User: An arginine on a helix of my target, a YCII-related domain-containing protein from Actinomycetaceae, faces a row of acidic residues on my 85-residue minibinder. What surrounds it?

Target: MSTFAVIYTYDPAQTALTTEVRPRHREFLKMLFDKGALKASGPMAGGRALIVVDAESENKARELLADDPFNKAGVLANVEIAEWTVIYGPWA

Starting binder: SREARRARLLREARRLERIIRKNQEEDLQDAQEYVEKRKREAAQRGDKALVARLERQLGQNEEALQAEEQWELEQLWPNYAELMR

Predicted complex (target, then binder):
């Protein structure tokens, strides 16, 4: 089990669709949080979001987030995923 | 007609603006409920430092979600400016 930092970059040309889908995305993240897979999430400046998940591998993290309504709707211009080693952080 | 098309586009633009604002309100409500829950749990344990940090988080959440709302409105605004001509 490893921690992955995932950065979503929204496609500004898809903002209308992103807006329509956002409530389903919120429910998806809440489900992951309740299951313990989502460790943190929140907006980043410039139409981005940071999502921190635990998964067995990068491929598993991609599979987990493939079900995100944002990914299904095609509103993300980019999705970056990298394993993240937390040296300093409260997670408390 | 041109007038009918413009009226339709304005209605759609206003609909999207209302959804953006409603999304921010709902996102903030969820975020603050989570922080308040954590704050109550920290207070039960006597963790005064965490309570203080969570109080600051309430303000930070509001600022961040307002900024996200503004960014979304700005992505729609060029289209709205064209419609308002």
């Amino acid at each position: 089990m490893s921690t992955f930092a995932v950065i979503y970059t929204y496609d500004p040309a898809q903002t209308a669709l992103t807006t329509e889908v956002r409530p389903r995305h919120r429910e998806f993240l809440k489900m992951l949080f309740d299951k313990g897979a989502l460790k943190a999430s929140g907006p980043m400046a410039g139409g981005r979001a940071l999502i921190v998940v635990d998964a067995e591998s990068e491929n598993k993290a991609r599979e987990l987030l493939a079900d995100d309504p944002f990914n299904k709707a095609g509103v993300l211009a980019n999705v970056e995923i990298a394993e993240w080693t937390v040296i300093y952080g409260p997670w408390a | 007609s041109r007038e009918a098309r413009r009226a339709r586009l304005l209605r759609e633009a206003r609909r999207l603006e209302r959804i953006i604002r409603k999304n921010q309100e709902e996102d903030l409500q969820d975020a603050q409920e989570y922080v308040e829950k954590r704050k109550r749990e920290a207070a039960q344990r006597g963790d005064k430092a965490l309570v203080a940090r969570l109080e600051r988080q309430l303000g930070q959440n509001e600022e961040a979600l307002q900024a996200e709302e503004q960014w979304e409105l700005e992505q729609l605004w060029p289209n709205y400016a064209e419609l308002m001509r």

Reply: That is target R26, which pairs with binder helix 1. Nearby, target R22 meets both helices, while target P12 and P43 meet helix 2. All structures and binding outcomes here are computed, not measured. Each step edits the parent, the best binder so far.

User: Does L58K make a worse binder than the starting design?

Reply: No, it is predicted to bind better and becomes the parent. Neither side chain at this helix 2 position steadily touches the target, so contacts don't explain the gain.

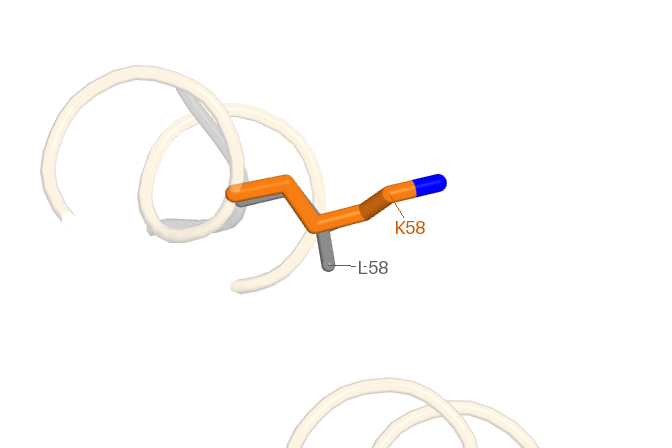
L58K, old side chain gray and new orange, with no target residue (blue in close-ups) near enough to draw. The close-ups each come from a single predicted structure, whose polar contacts are dashed; the text counts only contacts that most of the models share.

User: Could I19A, Y34F and L65V tighten the hold?

Reply: No, the predicted hold stays similar, and the parent stands. The smaller A19 only grazes target T19, V65 loses a faint touch on target P43, and F34 keeps an aromatic ring against target F33.

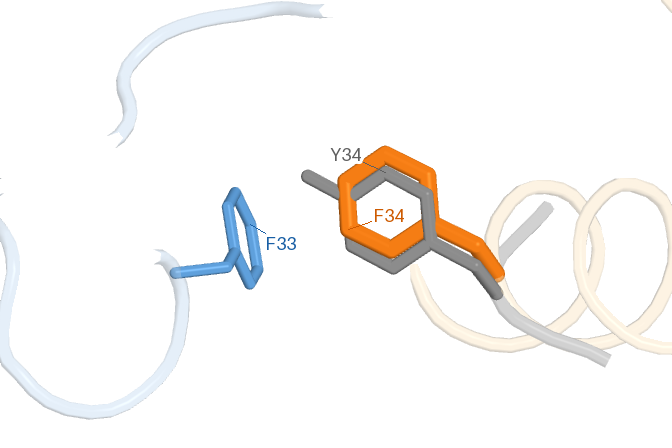
Y34F beside target F33.

User: Would swapping in L65Y and Q75N improve our hit?

Reply: Yes, a predicted improvement, and both carry forward. On helix 2, Y65 rests against target P43, which leucine hardly reached, while N75 keeps target P12 but leaves target T15. Aromatic rings suit proline, a plausible explanation, though neither edit is isolated.

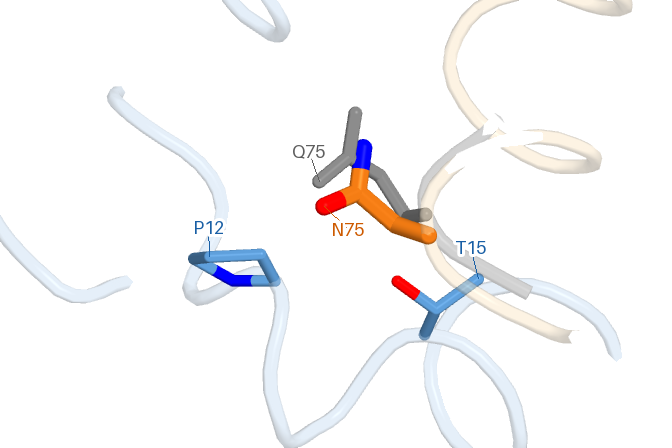
Q75N with target P12 and T15.

User: How does A81F stack up against the parent?

Reply: Roughly level in the predictions, so the parent stays. Neither residue at this late helix 2 position makes lasting target contact, though binder E72 slips off target T15.

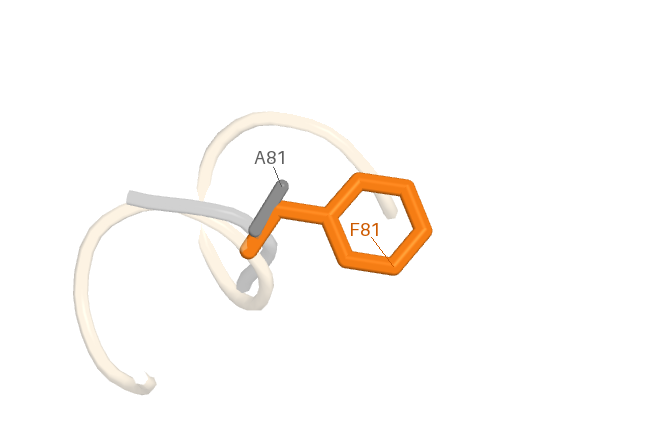
A81F, with no target residue close enough to show.

User: Is binding worse after K22Q, E26D and E72D?

Reply: No, modelled binding is better, and all three are kept. The shorter D26 and D72 retain salt bridges to target R26 and R22, respectively, and binder position 22 stays off the interface. Binder E68 gains packing against target R22, and binder N75 regains target T15, perhaps reflecting a snugger fit.

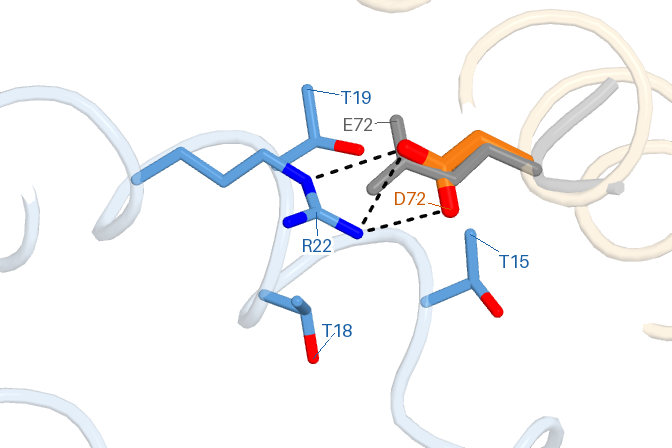
E72D with target T15, T18, T19 and R22.

User: Could Y34H and E68D give a tighter hold?

Reply: No, a looser hold is predicted, so both are dropped. H34 still meets target F33. D68 keeps the salt bridge to target R22 but loses the packing, and binder N75 leaves target T15. Aspartate may be too short here, although histidine could share the blame.

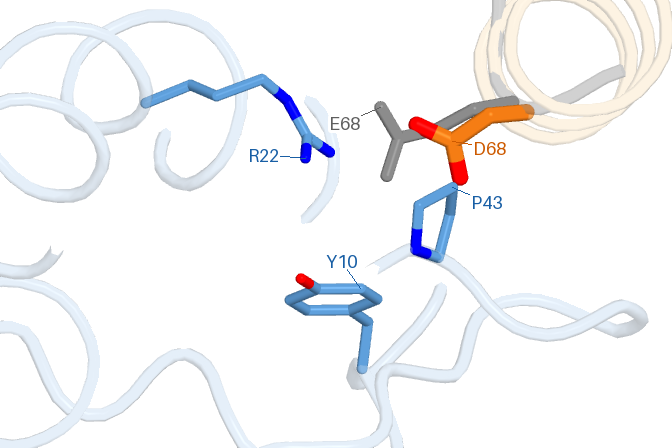
E68D with target Y10, R22 and P43.

User: Would adopting I19Q, E68Q and A81F improve the hit?

Reply: Yes, a computed improvement, giving a new parent. Q19 lies against target T19 as isoleucine did, and F81 stays out of contact. Q68 trades the salt bridge with target R22 for a hydrogen bond and keeps the packing, suggesting that reach matters more than charge there. A like-charge approach between binder E12 and target E20 also disappears. No single edit can take the credit.

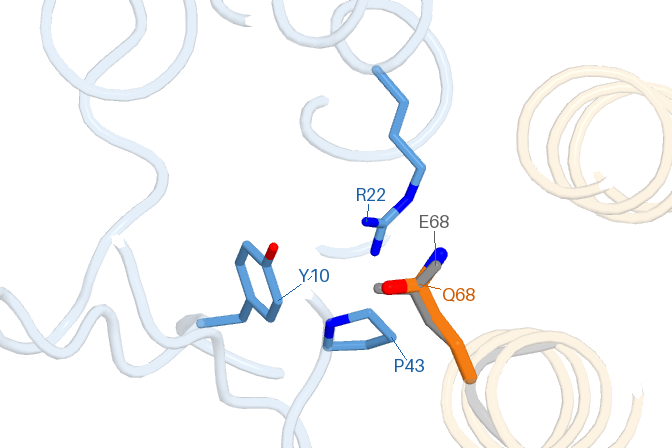
E68Q with target Y10, R22 and P43.

User: How does a variant with R15E, A64Q and Y80H compare?

Reply: Far behind the parent in predicted binding, so it is discarded. R15E removes helix 1's salt bridge to target E20 and brings a like charge, the likeliest cause. Q64 skims target P43 as alanine did, and H80 loses a marginal contact with target A16. Binder L16 also comes away from target T19 and E20.

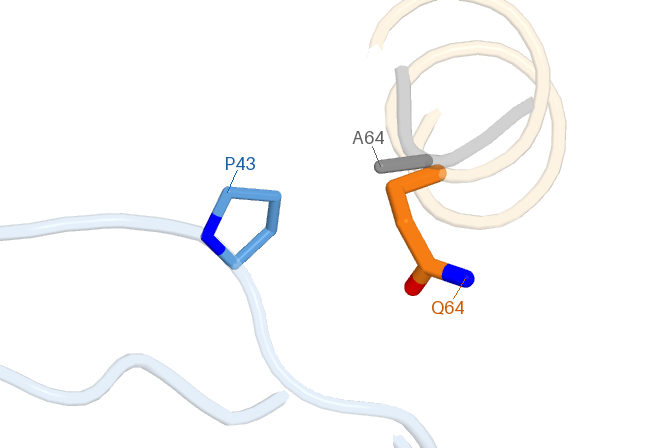
A64Q beside target P43.

User: Do N23M, D27G and L76F make a worse binder?

Reply: Yes, far worse by prediction, and the parent stays. The variant cannot be placed reliably, so its contacts are unknown. In the parent, N23 hydrogen-bonds to the backbone of target T19, D27 pairs with target R26, and L76 brushes target T15. Losing those polar links may be responsible, and glycine can also destabilize a helix.

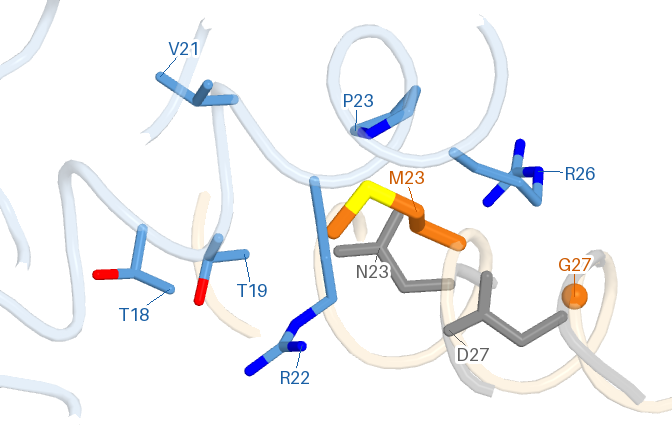
N23M and D27G laid onto the parent's pose, with target T18, T19, V21, R22, P23 and R26.

User: Could R11A, R14Q, Q32D and P78A strengthen the hold?

Reply: Yes, a tighter hold is predicted, and all four carry forward. None of these positions steadily contacts the target before or after, and binder E12 again nears the like-charged target E20, so the contacts offer no explanation. Replacing proline might stabilize helix 2.

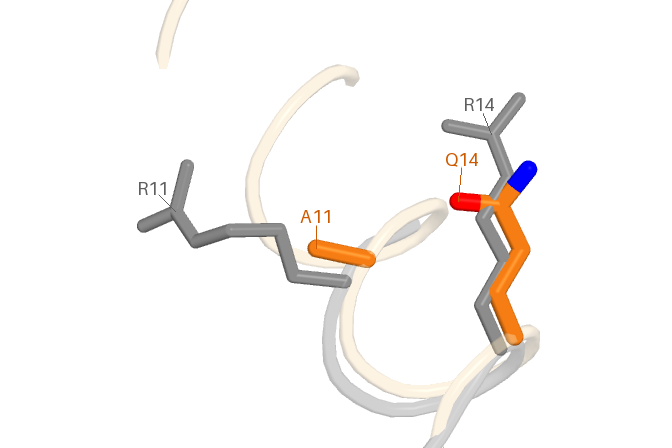
R11A and R14Q, with no target residue near enough to draw.

User: Would switching to Q19H, N23Y and W71S be an improvement?

Reply: No, a large predicted setback, so none is kept. W71 spreads across target Y10, P12, G46 and G47, and serine gives up that whole patch. Y23 touches target T19 and P23 but lacks asparagine's backbone hydrogen bond. H19 trades packing on target T19 for a hydrogen bond to target E20, apparently too little compensation.

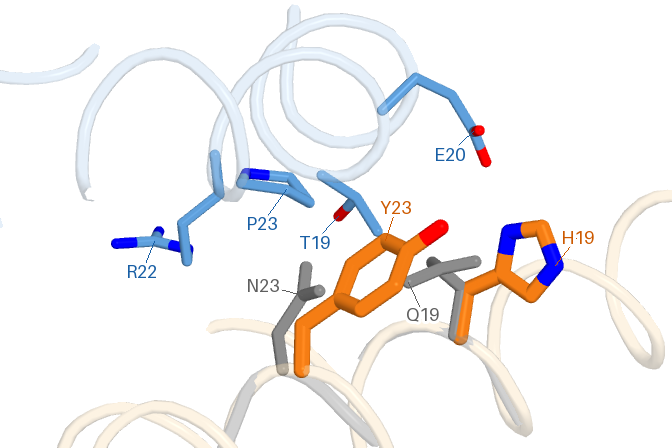
N23Y and Q19H with target T19, E20, R22 and P23.

User: Where does Y65F stand against the parent?

Reply: Roughly level in modelled binding, so tyrosine stays. Both rings sit against target P43, suggesting that the hydroxyl adds little.

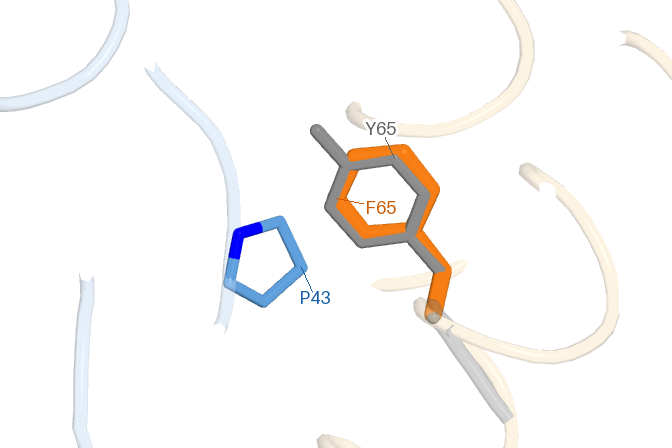
Y65F beside target P43.

User: Is the binder worse after Q19L?

Reply: No, it is expected to bind about the same, and the parent remains. Leucine keeps target T19 and adds target E20, but binder L16 leaves target T19 and binder D26 loses its bridge to target R26. These changes may cancel.

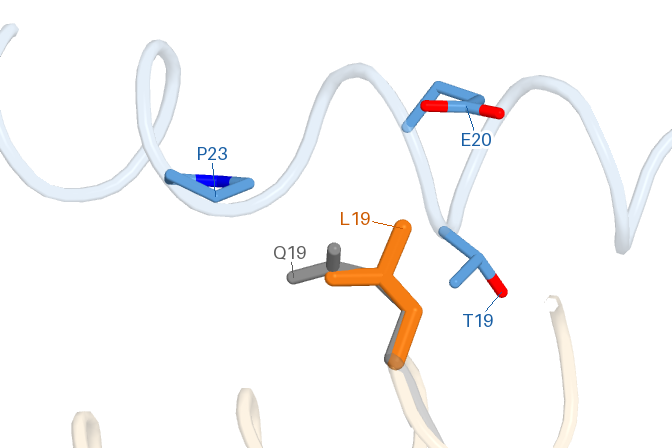
Q19L with target T19, E20 and P23.

User: Could Q19Y, Y65K and Q68M tighten the grip?

Reply: No, the predicted grip is looser, so they are dropped. Y19 extends beyond target T19 to target E20 and P23, but K65 scarcely reaches target P43. M68 leaves target R22 for target Y10 and P43. Losing the ring at 65 and the hydrogen bond at 68 may outweigh the new packing.

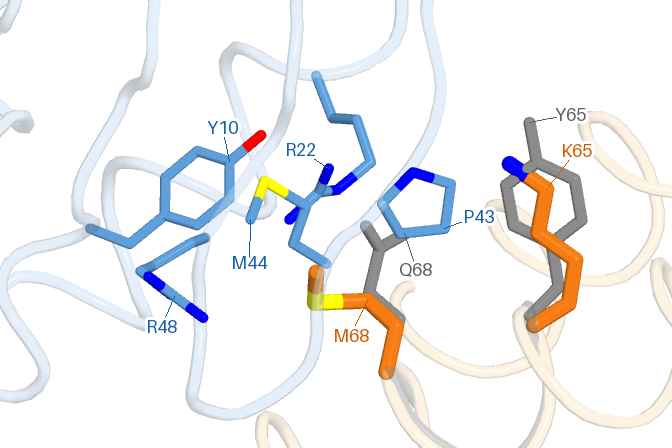
Q68M and Y65K with target Y10, R22, P43, M44 and R48.

User: Would I20R, D72N, N75Y and L76V improve our hit?

Reply: No, a large computed setback, leaving the parent in place. Binder R20 loses most of isoleucine's contact with target T19, and neutral N72 forfeits the salt bridge to target R22, which binder D27 picks up. Y75 keeps target P12 and T15, and V76 packs more fully against the latter. The losses at 20 and 72 are plausible causes.

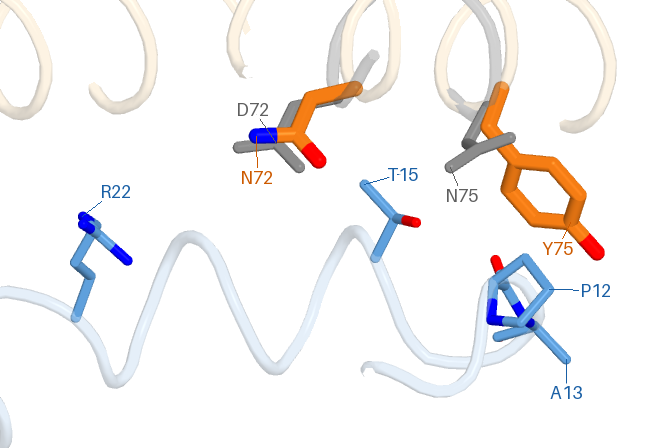
N75Y and D72N with target P12, A13, T15 and R22.

User: How does D26Q measure up?

Reply: Roughly level by prediction, so it is not adopted. Glutamine replaces the salt bridge to target R26 with packing, perhaps tolerated because binder D27 and D30 still supply negative charge.

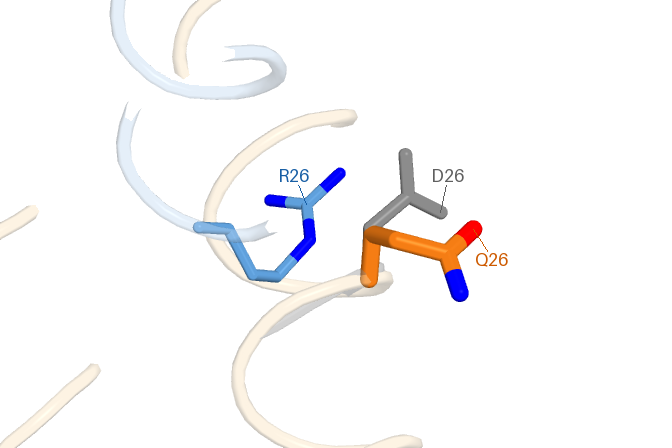
D26Q beside target R26.

User: Which design is best overall, and what does this target want?

Reply: The current parent, with a confidently modelled interface and far better predicted binding than the start: SREARRARLLAEAQRLERQIRQNQEDDLQDADEYVEKRKREAAQRGDKALVARLERQKGQNEEAYQAQEQWDLENLWANYFELMR

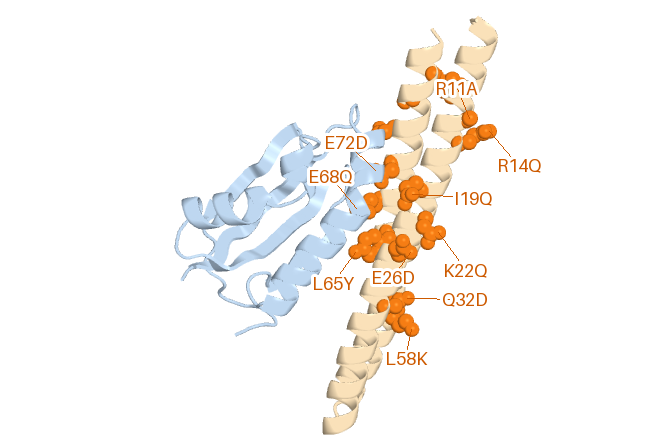
The final complex, target pale blue and binder pale orange, with side chains that differ from the start as orange spheres.

On binder helix 1, the predictions favor arginine at 15 for target E20, a hydrophobic residue at 20 for target T19, asparagine at 23 for that threonine's backbone, and acids at 27 and 30 for target R26. Positions 19 and 26 allow some variation.

On helix 2, they favor an aromatic ring at 65 for target P43 and tryptophan at 71 for target Y10, P12, G46 and G47. Target R22 appears best served by a polar side chain of glutamine's length at 68 and an acid at 72.

Most edits come in groups, so these preferences are inferences. The predictions argue against reversing the charge at 15, putting bulky residues at 23, shortening 68 or making it nonpolar, shrinking 71, and removing the acids at 27 or 72.